# Side-chain changes in a minibinder against a molybdopterin synthase subunit

The target was the catalytic subunit of molybdopterin synthase from Campylobacterota, an enzyme of molybdenum cofactor biosynthesis.

Target sequence: MLEVFKGGVPVIPTLERWYEEFKLEGYGAMIPFIGIVRPDNGIEGLSFDLYLPMLNEWFKKWQNLDDCKITMAHSFGDVMVGETSFLCAIFTKHRTEGFKYLEEFVEDFKANAPIWKYDLINGERVFAKDRAKELPGAGILSEE

The starting minibinder had 81 residues: MKTVKMSKTMANQLRAALKTDDPIEALEFYFEKEAEMAGYEFISVRIVAASQANVKSGKNVEIQVRVRRRGKIYKLRFLLR

The site on the target comprised a stretch from Asp49 to Trp58, a segment from Ala111 to Tyr118, and residues towards the C-terminus, including Phe127, Leu135 and Leu141. The binder met it mainly through two helices. All structures and binding effects described here were computed, and none was measured experimentally. Each mutant was made from the best binder so far, called the working design, and compared with it.

## The two interface helices

Tyr30Ser replaced a tyrosine in the binder's second helix that lay against target Met54 and Trp116. Once this change was in the sequence, predicted affinity was lower. Serine kept only the Trp116 contact, and binder Ala38 lost target Leu135. The small side chain was probably unable to cover the nonpolar surface between Met54 and Trp116.

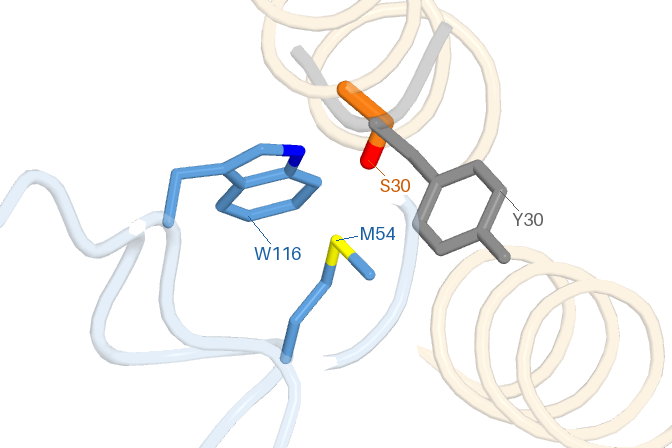
Tyr30Ser beside target Met54 and Trp116, with the old side chain in gray, the new one in orange and target residues in blue. Here and below, any dashes link polar atoms that lie close in one sampled model; the text follows the consensus of the predictions, so the two can differ.

Thr9Pro/Gln13Phe altered two first-helix residues that hydrogen-bonded to the target backbone, at Ala111 and Asn112 respectively. Grafting the pair onto the working design greatly loosened its predicted grip. Phenylalanine packed against target Met54 and Asn112 through Pro114, while proline made only glancing contact. Both hydrogen bonds were gone and proline may have strained the helix, but the effects could not be separated.

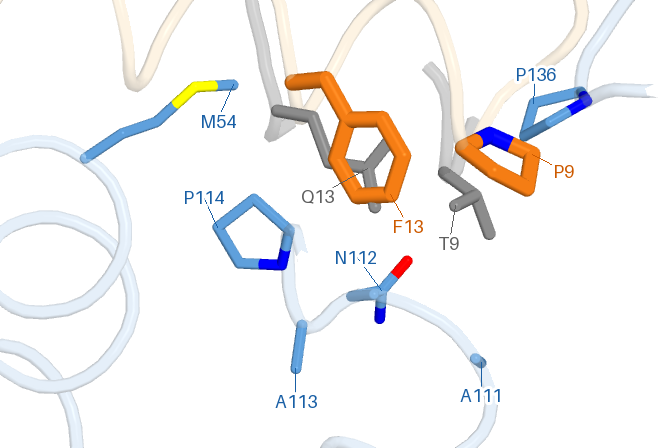
Thr9Pro/Gln13Phe near target Met54 and Ala111 through Pro114.

Gln13His changed only the residue bonded to the backbone of target Asn112. According to the prediction, this mutant bound better, and it became the working design. Histidine preserved the bond and also rested against target Pro114, suggesting that a compact polar ring could supply bonding and packing together.

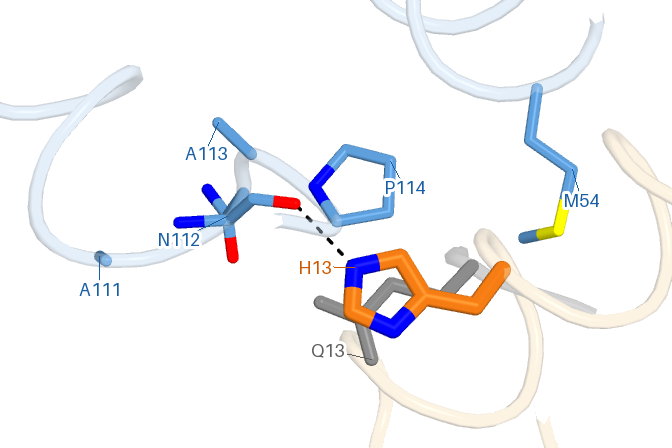
Gln13His beside target Asn112 and Pro114.

Tyr30Phe/Glu34Ser changed the tyrosine over target Met54 and Trp116 and a glutamate hydrogen-bonded to Trp116. Predicted binding deteriorated, and the pair was dropped. Phenylalanine retained the tyrosine's contacts, whereas serine only grazed the target, making the lost hydrogen bond the likelier cause.

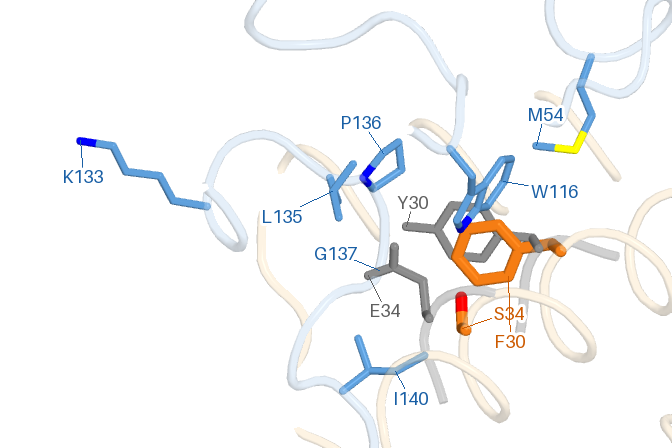
Tyr30Phe/Glu34Ser near target Met54, Trp116 and Pro136.

Met37Lys replaced a second-helix methionine that lay against target Trp116 and Phe127. The modelled hold on the target was about the same, and methionine stayed. Lysine touched Phe127 but not Trp116, while binder Glu36 gained packing against target Tyr118. Lysine's long aliphatic stem may have partly substituted for methionine.

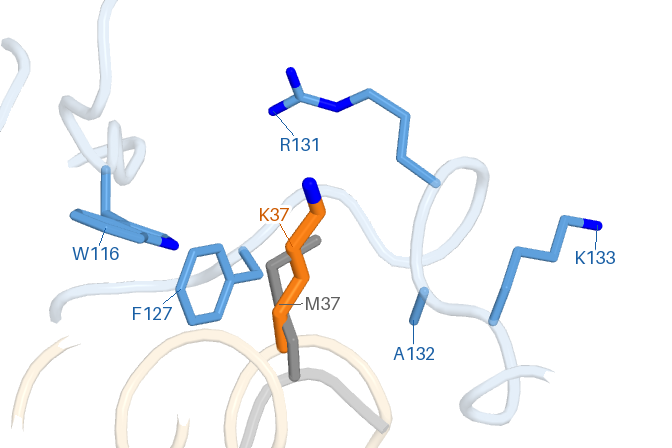
Met37Lys beside target Trp116 and Phe127.

Ala16Trp/Val67Ile changed a first-helix alanine touching target Glu57 and a strand valine without lasting target contact. Predicted affinity increased, and both changes entered the working design. Tryptophan reached beyond Glu57 to target Trp58, Asn112 and Pro114, whereas isoleucine made no stable contact. The broad indole ring plausibly covered surface that alanine had left open, although neither change was tested alone.

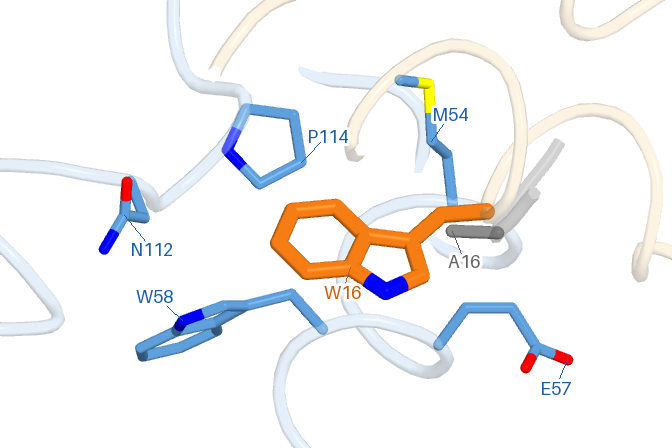
Ala16Trp among target Glu57, Trp58, Asn112 and Pro114.

His13Tyr/Lys19Asp replaced the histidine, which now touched target Met54 as well as Asn112 and Pro114, and a lysine resting on target Glu57. With both in the sequence, expected affinity was much lower. Tyrosine kept the backbone bond, but aspartate lost contact, the binder shifted, and its Trp16 left target Trp58. Crowding by tyrosine or repulsion between aspartate and Glu57 could each have contributed.

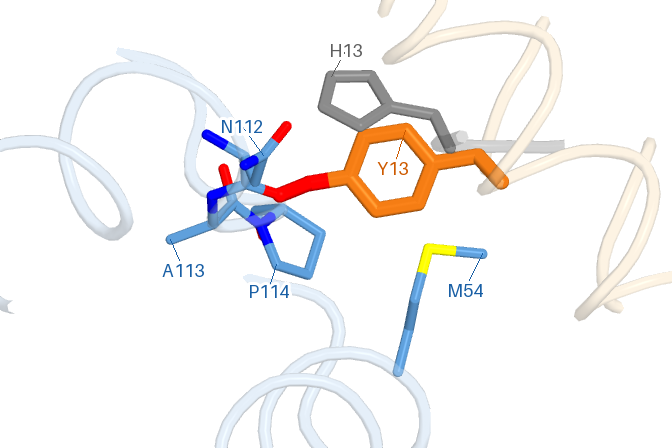
His13Tyr beside target Met54, Asn112 and Pro114.

## The second helix and the adjoining strands

Glu36Gln neutralized a glutamate that hydrogen-bonded to target Tyr118. Introducing it left the predicted grip essentially unchanged, and it was not adopted. Glutamine packed against target Phe127 instead, so the bond was apparently either dispensable or offset by the new contact.

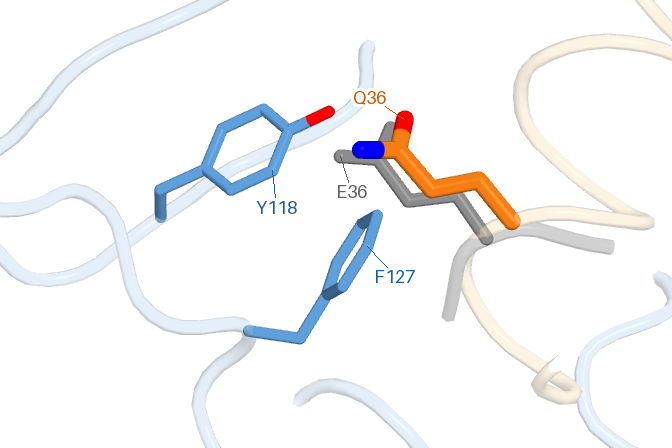
Glu36Gln beside target Tyr118 and Phe127.

Tyr74Phe removed the hydroxyl from a third-strand residue that had no persistent target contact in the working design. The mutant was predicted to bind much as before, and tyrosine was retained. Phenylalanine likewise made no lasting contact, and small gains and losses elsewhere had no evident net effect.

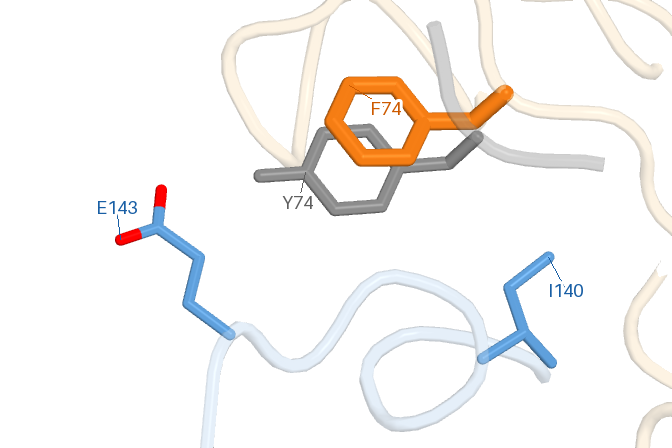
Tyr74Phe near target Ile140 and Glu143.

Tyr30Phe, this time alone, removed the hydroxyl from the ring on target Met54 and Trp116. Computed binding remained comparable, and the working design stood. Phenylalanine kept both contacts, implying that the ring mattered more than its hydroxyl. This also pointed to Glu34Ser as the costly change in the earlier pair.

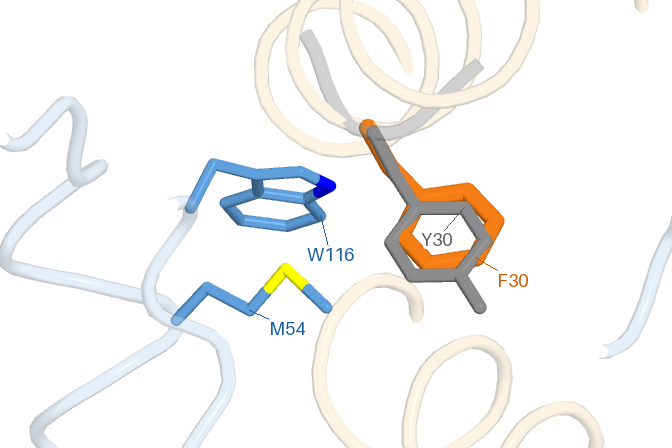
Tyr30Phe against target Met54 and Trp116.

Phe29Leu/Tyr30Glu changed that tyrosine and the adjacent phenylalanine, which spanned target Asp49, Leu50, Tyr51 and Trp116. The predicted hold loosened sharply. Leucine reached only Tyr51 and glutamate only Trp116, while binder Glu34 and Met37 both lost Trp116. Removing both rings, and placing a charge on a nonpolar patch, probably undermined the packing.

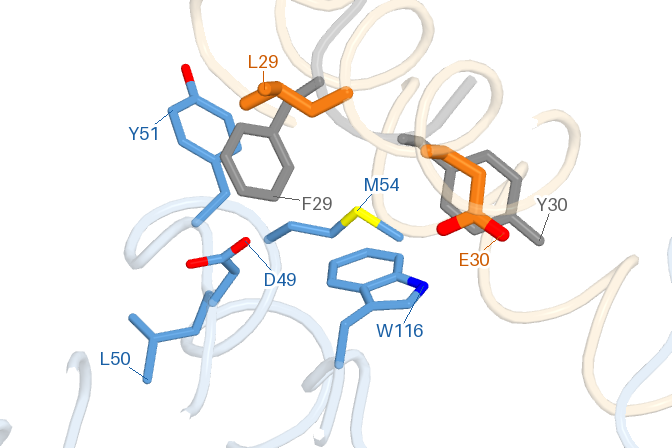
Phe29Leu/Tyr30Glu near target Asp49, Leu50, Tyr51, Met54 and Trp116.

## The surface around target Met54 and the interface margins

Trp16Tyr/Thr20Met replaced the tryptophan on target Glu57, Trp58, Asn112 and Pro114, and a loop threonine on target Pro53 and Met54. Relative to the working design, predicted affinity decreased. The binder shifted, with methionine reaching target Tyr51 and Glu57 and binder Lys19 forming a salt bridge to Glu57. Tyrosine, however, lost Asn112 and Pro114, so either the smaller ring or the bulkier loop residue may have outweighed those gains.

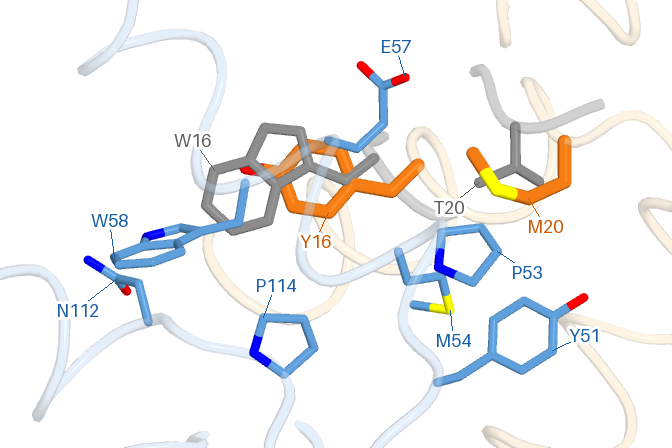
Trp16Tyr/Thr20Met near target Pro53, Met54, Glu57, Trp58 and Pro114.

Arg69Lys altered a second-strand residue without sustained target contact. Once it was introduced, expected affinity was about the same, and arginine was kept. Lysine preserved the charge and also formed no lasting contact, which probably explained the tolerance.

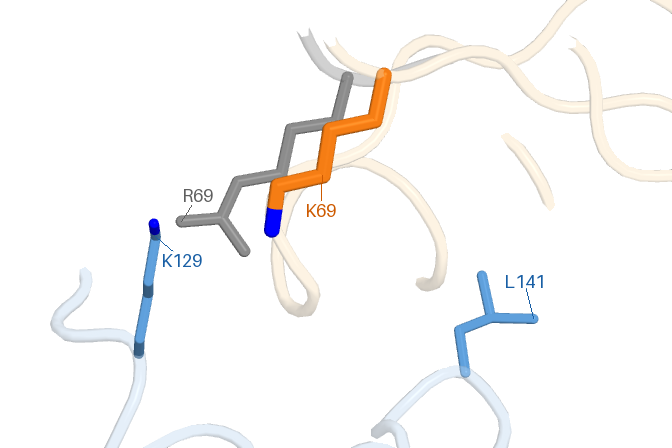
Arg69Lys near target Lys129 and Leu141.

His13Ala/Thr20Ile replaced the histidine on target Met54, Asn112 and Pro114, and the threonine on target Pro53 and Met54. Grafting in this pair loosened the modelled grip considerably. Alanine merely brushed Met54, and isoleucine exchanged Met54 for target Glu57. Losing the histidine's bond and packing was a plausible cause, though isoleucine may have shared the cost.

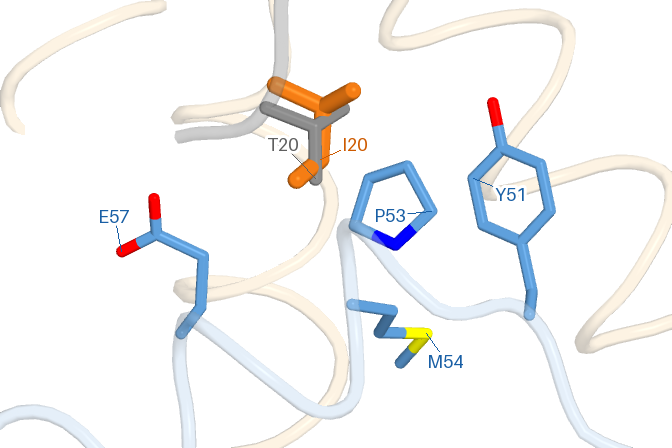
Thr20Ile near target Pro53, Met54 and Glu57.

Ala26Gly/Lys33Tyr changed two second-helix residues: an alanine against target Tyr51, and a lysine that lay on target Trp116 and formed a salt bridge with Asp49, close to the like-charged Arg125. By the prediction, this mutant bound far worse. Tyrosine hydrogen-bonded to Asp49 and packed on Trp116 and Tyr118, but the salt bridge was gone, as was the bond from binder Glu36 to Tyr118. Glycine scarcely reached Tyr51 and may also have destabilized the helix.

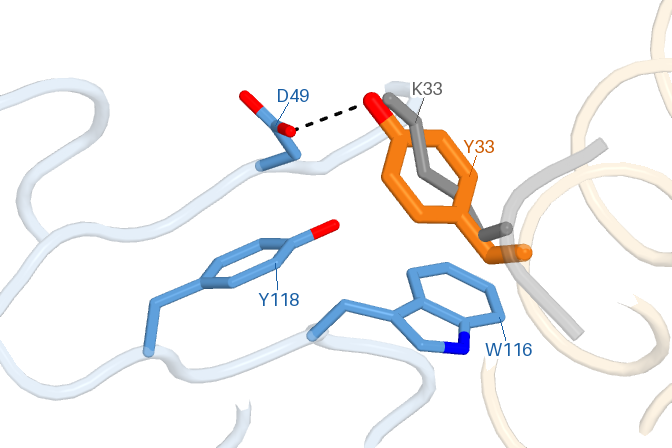
Lys33Tyr beside target Asp49, Trp116 and Tyr118.

Lys2Met/Lys75Glu replaced an N-terminal lysine touching target Glu144 and a strand lysine with no regular target contact. Predicted binding remained comparable, and neither change was carried forward. Methionine settled on target Ile140, which binder Leu76 left, and glutamate made no stable contact. This margin appeared to tolerate rearrangement.

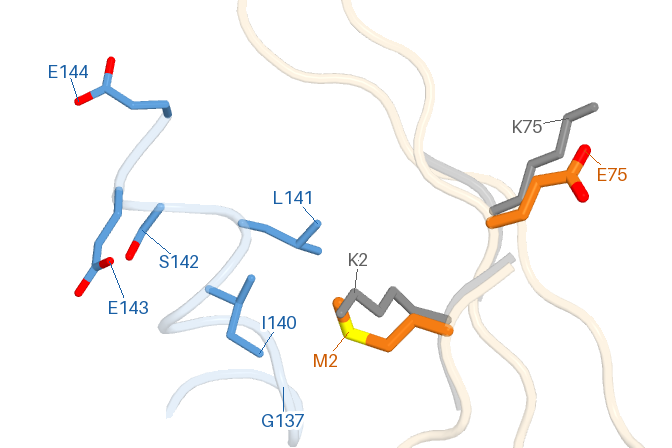
Lys2Met/Lys75Glu near target Ile140 and Glu144.

Ala17Arg/Ala26Met enlarged an alanine in each interface helix, one against target Met54 and the other against target Tyr51. The predicted hold weakened greatly. No reliable binding arrangement emerged, so new contacts could not be assigned. One or both positions may have lacked room for a long side chain.

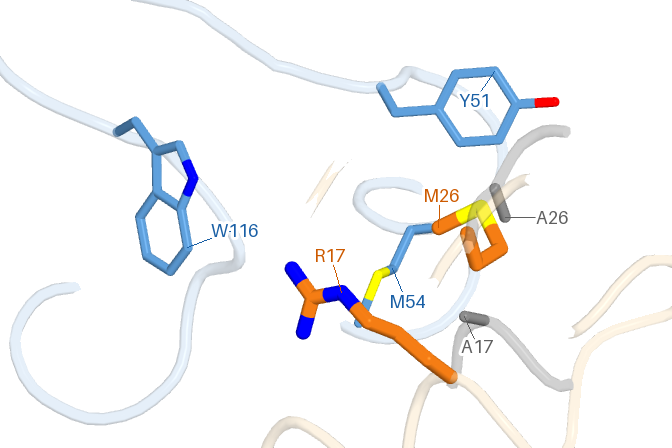
Ala17Arg/Ala26Met with target Tyr51, Met54 and Trp116.

## The resulting interface

The best design overall carried Gln13His/Ala16Trp/Val67Ile. It was predicted to bind far better than the starting binder, and its interface was modelled with confidence.

Final sequence: MKTVKMSKTMANHLRWALKTDDPIEALEFYFEKEAEMAGYEFISVRIVAASQANVKSGKNVEIQVRIRRRGKIYKLRFLLR

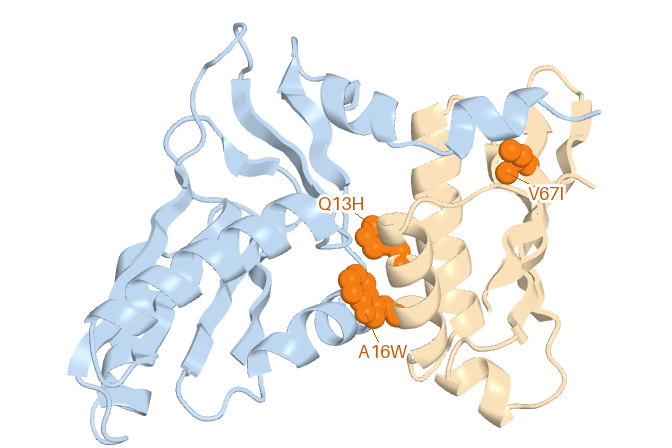
The final complex, with the target in pale blue, the binder in pale orange and side chains that differ from the start as orange spheres.

The predictions favored a binder that covered target Met54, Pro114 and Trp116 with rings while keeping specific polar contacts. In the first helix, this meant histidine at position 13, bonded to the backbone of target Asn112, and tryptophan at 16, reaching target Trp58 and Pro114. In the second, it meant tyrosine or phenylalanine at 30 and glutamate at 34, bonded to target Trp116.

Paired changes gave less direct support for keeping binder Thr9, Lys19 and Thr20, an aromatic ring at 29, the salt bridge from Lys33 to target Asp49, and alanines at 17 and 26. Binder positions 2, 36, 37, 69, 74 and 75 tolerated the changes tried. The computed results argued against small or charged residues at 30 and, more tentatively, against proline or glycine in the interface helices, an acid facing target Glu57, and long side chains where alanine already met the target.